Biochemist: The target is a DUF3574 domain-containing protein from an Acidobacteriota bacterium, possibly just one domain of it: MRTHKAAVIFSITLFLFGGSLSGQTAQPAPNPSAAVKTESFFRTELYFGRSKPGGGNVSDDDWNAFLADVVTPRFPDGFTELKAIGQYREKSGRIVSEPSNVLVFFYSKKAKNESRTKIEEIRAAYIKRFEQESVLRVDLPKAVRVSF

The starting binder is a nanobody: QVQLVESGGGVVQTGDSLMLSCTVSGHTLKFYAVGWFRQTPRKQREFVAAISSNGRSTIYGNSVKGRFTVSRDNAKNMVYLRMNSLKPEDTAVYFCAVDIATPSPSSNPSKYDYWGQGTQVTVSS

Predicted starting complex, target first:
């Protein structure tokens, strides 16, 4: 497994020295930035509501088991989880807040078809395991530039 | 679409051994618990054996326990069913199937999401 080094970003202070013609003591200004190597990746987000149809929620233990059983084996190089709250109005007019989790996947163009198949399996597995109606999937329309 | 392919079926005699294989083209089996099922014209689909995604847990149907062994080699993208001491009653179309949601093996065919087309095993008297 190749490990990408974290990019080291140097803060640069530009010193502009007045127009002395002497070969003076100007400190070399730090370069504002070196060119950052980037790669082209797709980004997909899945939004998981944690309310169950019969009442109650998908517990933290059940959520962590789902990640271990279904998500991590498919994306062992990593993904990002964000904890969130979803809100909606019921037909009665009552406002409901529910816990929600978002998973963010980045994957290369080479891995596009395989990754999207895995993403659909994750959606289907969650719906099946927790009797959900759907899992919202959001694909960015174009690849994004990423640096490791 | 995941497409499972069974192989290794054929005609053998009572007492013989046979090994079936299951794989998927262009995709990996390592995420899935895998089950083997068999079907004859007169009976419901019968559970044969299942193996967990990591290969550490197995379960067997009562009619085959002690005679059949399910195994997997995730590096080769293969799941196997070794069938020993075959009987005419083992004659059936054998299917492999995968569960995308749960790594543990299950005898319940409703747990399985993708199915192969099957391979015929015929055991002569």
């Amino acid at each position: 497994m190749r490990t990408h080094k974290a990019a080291v970003i140097f803060s640069i202070t530009l010193f502009l020295f007045g127009g002395s013609l002497s070969g003076q003591t100007a400190q070399p200004a730090p370069n504002p930035s070196a060119a950052v190597k980037t790669e082209s990746f797709f980004r997909t987000e899945l939004y998981f509501g944690r309310s169950k149809p019969g009442g109650g929620n998908v517990s933290d233990d059940d959520w962590n088991a789902f990640l271990a059983d279904v998500v991590t084996p498919r994306f062992p190089d990593g993904f990002t989880e964000l904890k969130a709250i979803g809100q909606y109005r019921e037909k009665s007019g009552r406002i409901v807040s529910e816990p929600s989790n978002v998973l963010v996947f980045f994957y290369s163009k080479k891995a596009k078809n395989e990754s999207r198949t895995k993403i659909e399996e994750i959606r289907a597995a969650y719906i099946k395991r927790f009797e959900q109606e759907s899992v919202l999937r959001v694909d960015l329309p174009k690849a994004v530039r990423v640096s490791f | 679409q995941v497409q499972l392919v069974e192989s290794g079926g054929g005609v053998v005699q009572t007492g013989d051994s046979l090994m079936l294989s299951c794989t998927v083209s262009g995709h990996t089996l390592k995420f899935y618990a895998v089950g083997w099922f068999r079907q004859t014209p007169r009976k419901q689909r019968e559970f044969v054996a299942a193996i967990s995604s990591n290969g550490r847990s197995t379960i067997y149907g009562n009619s085959v326990k002690g005679r059949f062994t399910v195994s997997r080699d995730n590096a080769k993208n293969m799941v196997y069913l070794r069938m020993n001491s075959l009987k005419p009653e083992d004659t059936a179309v054998y299917f492999c199937a995968v569960d995308i949601a749960t790594p543990s093996p299950s005898s319940n065919p409703s747990k399985y999401d993708y199915w192969g087309q099957g391979t015929q095993v015929t055991v002569s008297s």

Numbering runs sequentially along each chain, with no antibody scheme. How does the binder sit?

Structural biologist: Every structure and binding effect here is computed, not measured. The binder's CDR1 and CDR3 lie against a helical surface. In CDR1, F31 rests on the target's P73, R74 and K118, while Y32 leans on E121 and hydrogen-bonds to it. In CDR3, D99 and D113 form salt bridges with the target's K128. I100, A101 and P103 touch E121, A125 and D69 respectively, and the backbones of I100, A101 and K111 hydrogen-bond to R74, R129 and K128.

Biochemist: The first mutant is S110N, in CDR3, where the serine grazes the target's K128. I'm curious whether it holds the target more firmly.

Structural biologist: No, about as firmly, by prediction. The asparagine finds no lasting partner, and the serine's faint contact apparently matters little. The starting design remains the incumbent, our best so far.

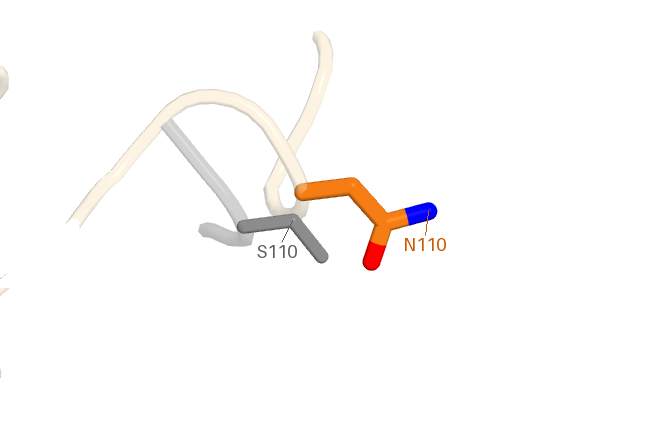
S110N, with no target residue near enough to draw; close-ups show old side chains gray, new ones orange and target residues blue. Only one of the repeated predictions is pictured each time, with dashes for its possible hydrogen bonds; the text counts only contacts that most of the models share.

Biochemist: K111 in CDR3 hydrogen-bonds to the target's K128 through its backbone. Is binding impaired by K111D?

Structural biologist: Not at all; it's predicted to be enhanced, and this mutant becomes the incumbent. The backbone bond persists and no new contact appears. Replacing a positive charge with a negative one near K128 probably makes the electrostatics more favorable.

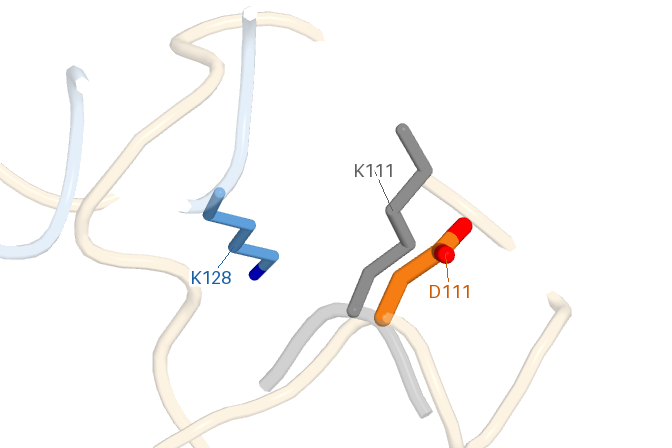
K111D beside the target's K128.

Biochemist: What does Y32D do to the strength of the complex? That CDR1 tyrosine lies against the target's E121 and hydrogen-bonds to it.

Structural biologist: It weakens it greatly in the prediction, leaving no dependable binding pose. Aspartate removes the ring and would bring negative charge toward a glutamate; either could be costly.

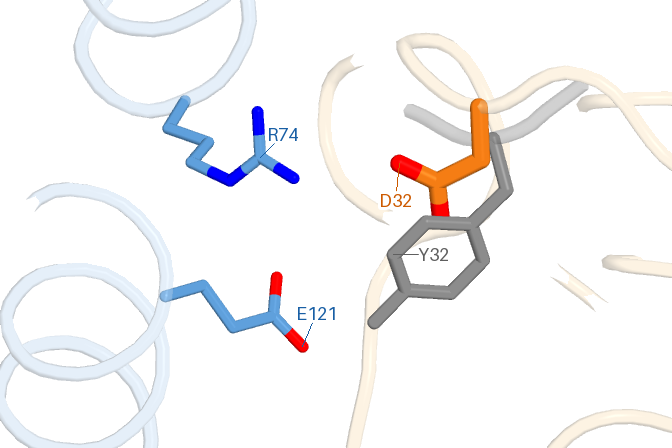
Y32D laid onto the incumbent's pose, with the target's R74 and E121.

Biochemist: Does Y32R, replacing that same partner of E121 with a positive residue, leave the target more firmly bound?

Structural biologist: No, far less firmly, as modelled, and again the pose is uncertain. Arginine could in principle pair with E121, but the target's R74 is also nearby. Since both charges fare badly, the tyrosine's shape and hydrogen bond are probably what count.

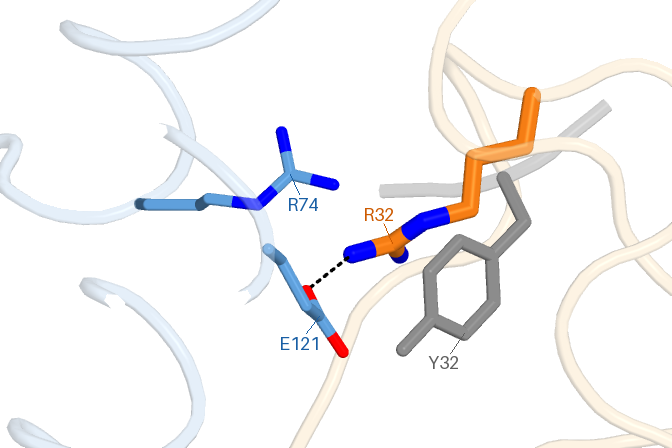
Y32R with the target's R74 and E121.

Biochemist: Next come H27Y and R56G together. H27 in CDR1 brushes the target's T117 and E121, while R56 in CDR2 has no steady contact. Is binding impaired?

Structural biologist: No, the computed binding is enhanced, and the incumbent takes both changes. Y27 spreads over the target's E114, T117, K118 and E121, hydrogen-bonding to E121, and the binder's D113 now also nestles against K128. G56 stays out of contact. The larger ring is a plausible explanation, but the pair doesn't separate the two contributions.

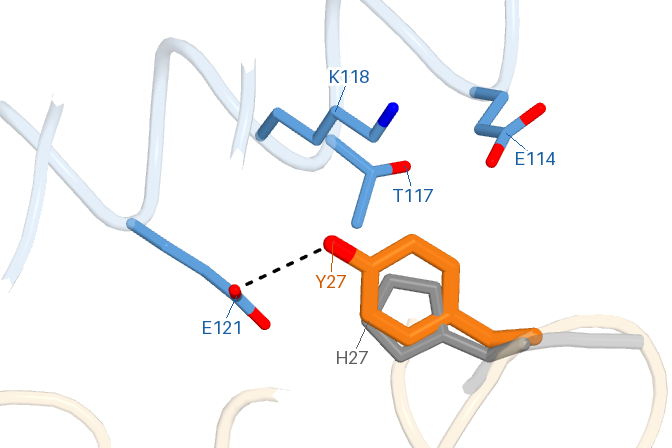
H27Y with the target's E114, T117, K118 and E121.

Biochemist: S104 in CDR3 has no regular partner on the target. What does S104R do to the complex?

Structural biologist: Nothing notable to its predicted strength, so the incumbent stays. The arginine makes a salt bridge with the target's D69 but comes close to the positive R129. The binder's I100 gains contact with K128, while Y27 loses E114, K118 and its hydrogen bond to E121. The gains and losses seem to cancel.

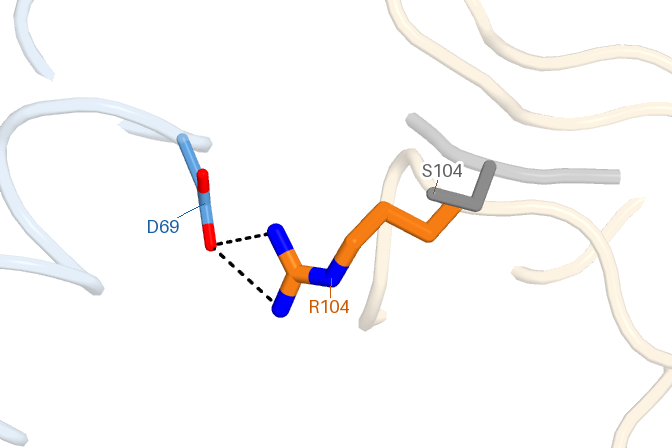
S104R with the target's D69.

Biochemist: S110N comes up again, on an incumbent whose S110 has no steady target contact. Is the hold any firmer?

Structural biologist: No, it's expected to be about as firm, and the change isn't kept. The asparagine again engages nothing, which suggests this position lies outside the working interface.

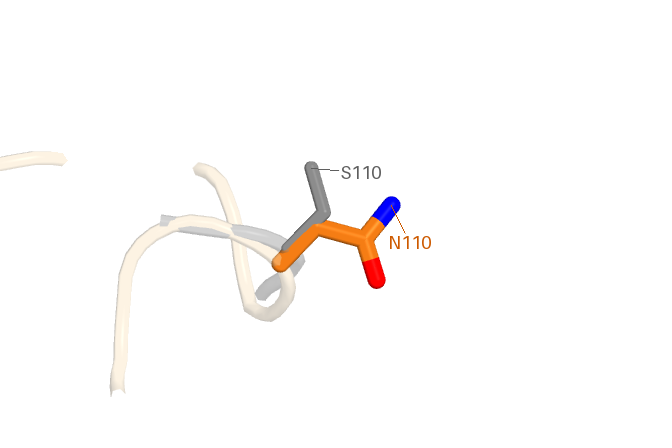
S110N, with no target residue within drawing range.

Biochemist: Y32R also returns, now with Y27 present and Y32 still resting on and bonded to the target's E121. Does it impair binding?

Structural biologist: Yes, severely, according to the prediction, and no convincing pose emerges. A second tyrosine at E121 apparently cannot cover for the first.

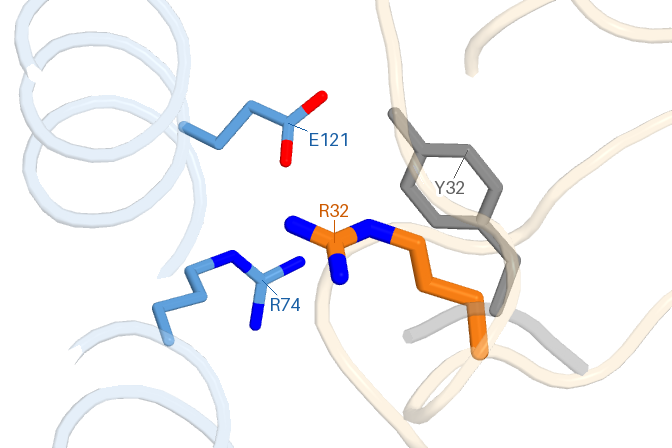
Y32R placed on the incumbent's pose, with the target's R74 and E121.

Biochemist: What do Y32H and I100Y together do to the strength? Y32 has those E121 contacts; I100 in CDR3 touches the target's E121 and A124, with a backbone bond to R74.

Structural biologist: They weaken the modelled complex sharply, and its arrangement becomes unreliable. Histidine may be too short to replace tyrosine, or the new ring at 100 may crowd the site. This mutant alone can't say which.

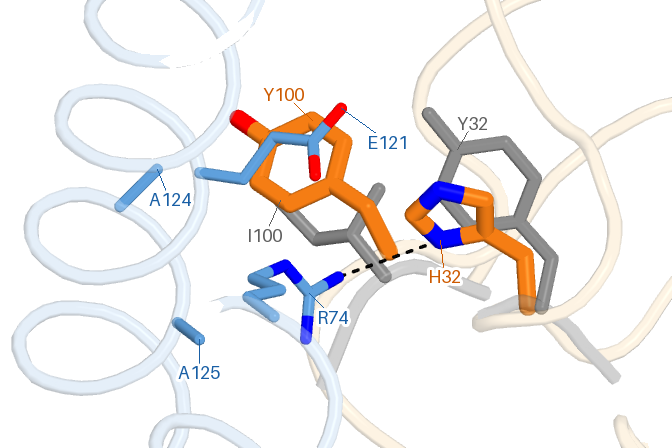
Y32H and I100Y with the target's R74, E121, A124 and A125.

Biochemist: Then take I100Y alone, replacing the isoleucine that meets E121, A124 and R74. Is the target bound more firmly?

Structural biologist: No, about equally in the prediction, so the incumbent keeps isoleucine. Y100 preserves those contacts and adds the target's A125, while the binder's Y27 loses E114. Since tyrosine is tolerated here, the previous loss probably comes from Y32H, alone or in combination.

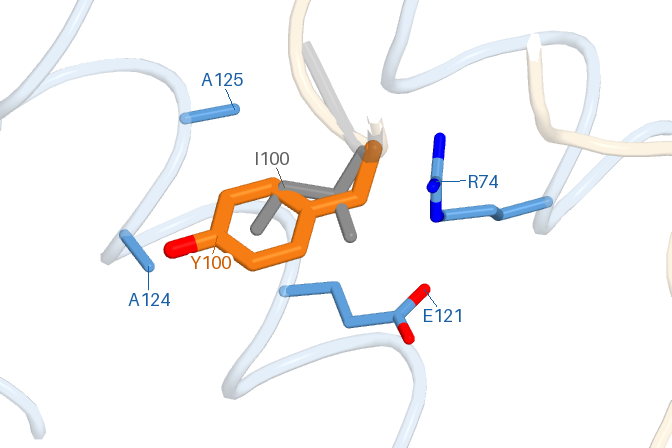
I100Y with the target's R74, E121, A124 and A125.

Biochemist: Is binding impaired by I100W, at that same spot against the target's E121 and A124?

Structural biologist: Yes, the computed binding is badly impaired, with no trustworthy pose. Alanines on a helix offer a shallow nonpolar surface, and the space beside them seems to admit isoleucine or a single ring, but not tryptophan's wider double ring.

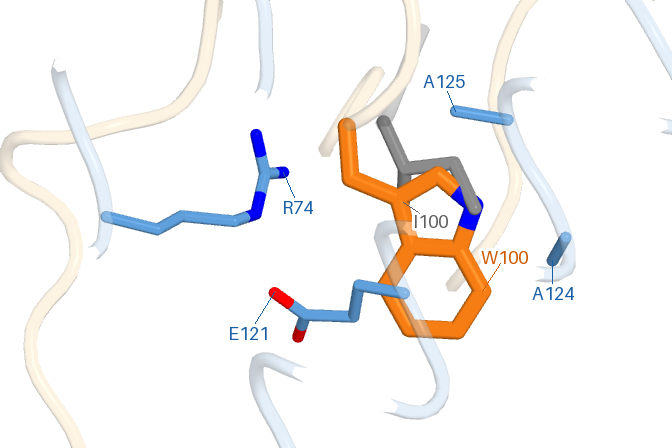
I100W with the target's R74, E121, A124 and A125.

Biochemist: Y114 in the binder's CDR3 only skims the target's E121. What does Y114R do to the complex?

Structural biologist: It's predicted to weaken it greatly, and the binder has no clear placement. So faint a contact doesn't explain that. The ring may support the loop's shape, or the added positive charge may be unwelcome.

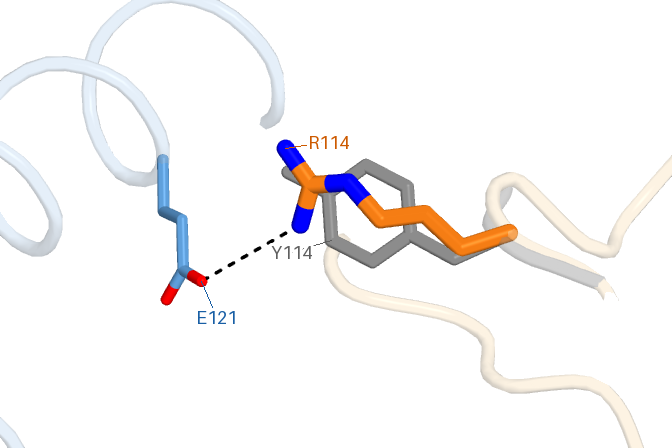
Y114R with the target's E121.

Biochemist: Now Y27H with D111S. Y27 covers the target's E114, T117, K118 and E121, bonding to E121, and D111 has its backbone bond to K128. Is this mutant's grip firmer?

Structural biologist: No, less firm, as modelled. H27 only grazes T117, K118 and E121, without the hydrogen bond. S111 keeps the backbone bond but lacks the negative charge. Either change could contribute, and neither is kept.

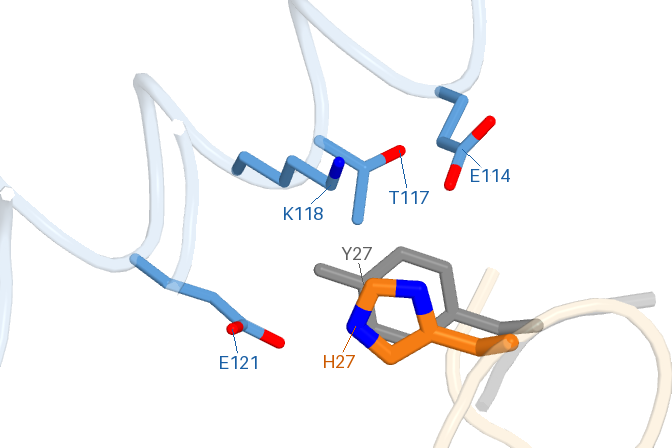
Y27H with the target's E114, T117, K118 and E121.

Biochemist: Does Y27L alone impair binding, with leucine replacing the ring across that stretch from E114 to E121?

Structural biologist: Yes, heavily; the prediction no longer settles on a credible pose. Leucine is hydrophobic, but it is shorter, isn't flat and has no hydroxyl for E121. Being nonpolar is apparently not enough here.

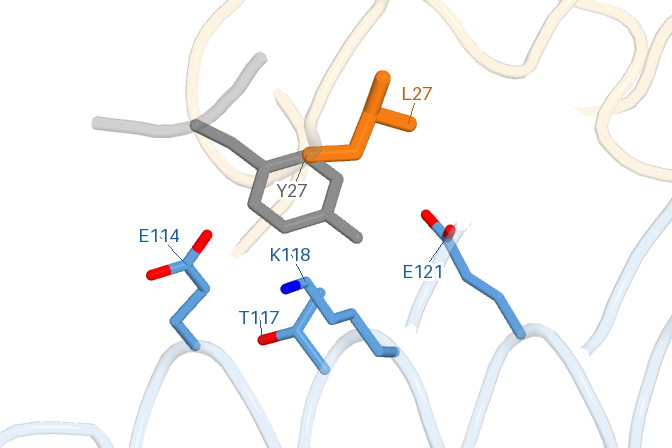
Y27L laid onto the incumbent's pose, with the target's E114, T117, K118 and E121.

Biochemist: Y112 in CDR3 makes no sustained contact with the target. What does Y112G do to the strength?

Structural biologist: It weakens the predicted complex, so the tyrosine stays. Glycine makes no contact either, yet the binder's Y27 loses the target's E114 and K118, and I100 loses its backbone bond to R74. Swapping a ring for flexible glycine may loosen CDR3 and shift how both loops sit.

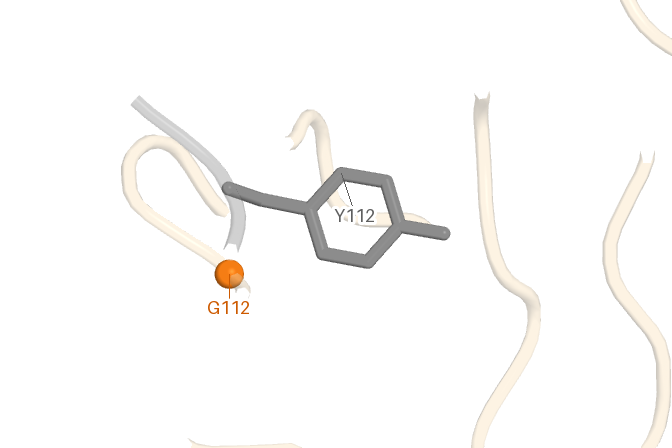
Y112G, with no target residue close enough to show.

Biochemist: Consider F31Y with A101L. F31 rests on the target's P73, R74 and K118; A101 touches A125 and K128, with a backbone bond to R129. Do they tighten the hold?

Structural biologist: No, the computed hold is far weaker, and the pose is in doubt. Both changes add bulk where the binder already meets the target, so crowding is plausible, but neither can be singled out.

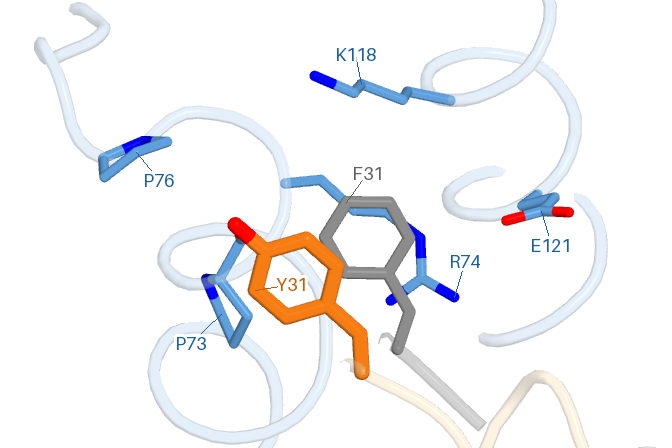
F31Y placed on the incumbent's pose, with the target's P73, R74, P76, K118 and E121.

Biochemist: K30 in CDR1 has no stable contact with the target. Is binding impaired by K30S?

Structural biologist: Not at all; the prediction has it enhanced, giving a new incumbent. The serine has no partner either, but other contacts shift. The binder's Y114 gains a hydrogen bond to E121, while I100 gains A125 and gives up E121 and its backbone bond to R74. Shedding a positive charge may suit a surface bearing R74 and K118, though the effect looks indirect.

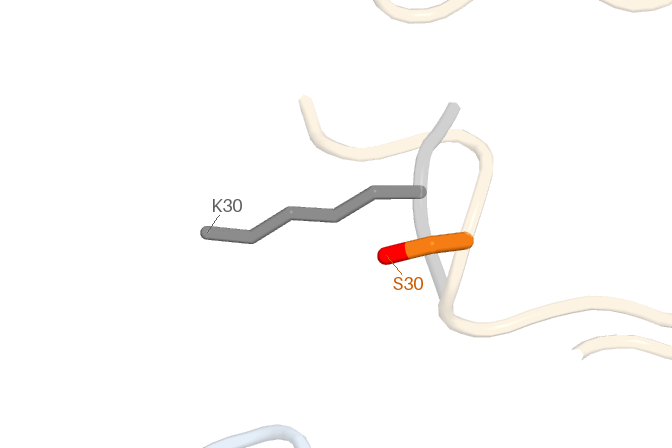
K30S, with no target residue near enough to appear.

Biochemist: What does Y27K do to the complex? In this incumbent, Y27 lies along the target's T117, K118 and E121, still hydrogen-bonded to E121.

Structural biologist: It weakens it, by prediction, and is dropped. Lysine touches only T117, forming no salt bridge with E121, and the binder's Y114 loses its bond to that glutamate. As with histidine and leucine, the likely shortfall is tyrosine's combination of a broad ring and a hydroxyl.

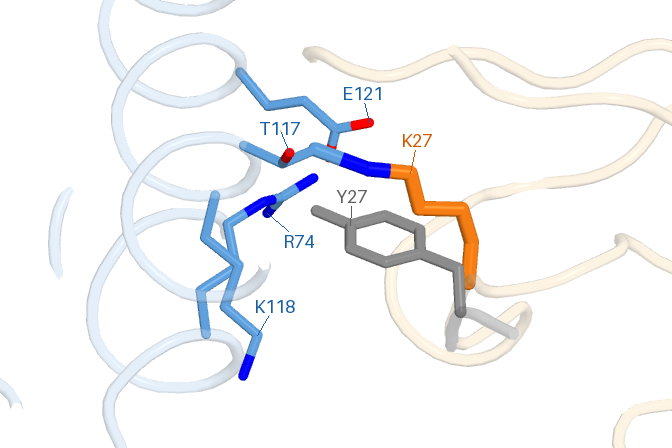
Y27K with the target's R74, T117, K118 and E121.

Biochemist: Which design is best overall?

Structural biologist: The one carrying H27Y, K30S, R56G and K111D. It is predicted to bind far better than the start, although its modelled interface is only moderately certain. Its sequence is: QVQLVESGGGVVQTGDSLMLSCTVSGYTLSFYAVGWFRQTPRKQREFVAAISSNGGSTIYGNSVKGRFTVSRDNAKNMVYLRMNSLKPEDTAVYFCAVDIATPSPSSNPSDYDYWGQGTQVTVSS

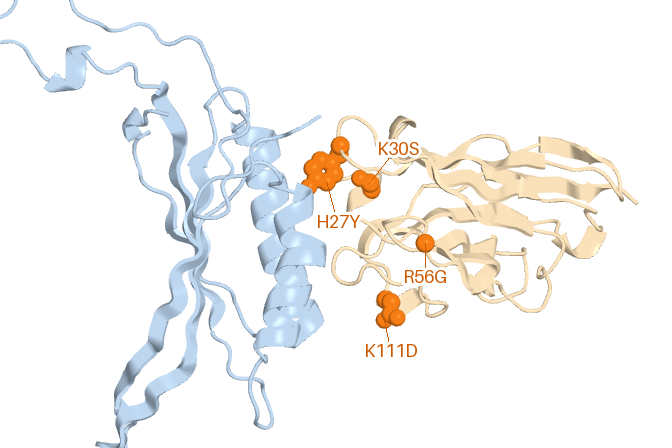
The whole final complex, with the target pale blue, the binder pale orange and the side chains that differ from the start as orange spheres.

Biochemist: So what does this target want from a binder?

Structural biologist: The predictions favor tyrosines around the target's E121, at binder positions 27, 32 and 114, each hydrogen-bonding to it. Around the target's K128 they favor aspartates, with salt bridges from 99 and 113 and a backbone bond from 111. Between these anchors, the favored design keeps F31 on P73, R74 and K118, small A101 against A125 and K128, and P103 on D69. Position 100, over A124 and A125, takes isoleucine or tyrosine.

They disfavor replacing those three tyrosines, even with a positive residue that might pair with E121, as well as tryptophan at 100, glycine in place of Y112, and enlarging 31 and 101 together. Added positive charge brings no predicted gain, whereas every improvement includes removing a lysine or arginine, so a less positive binder seems to suit this site.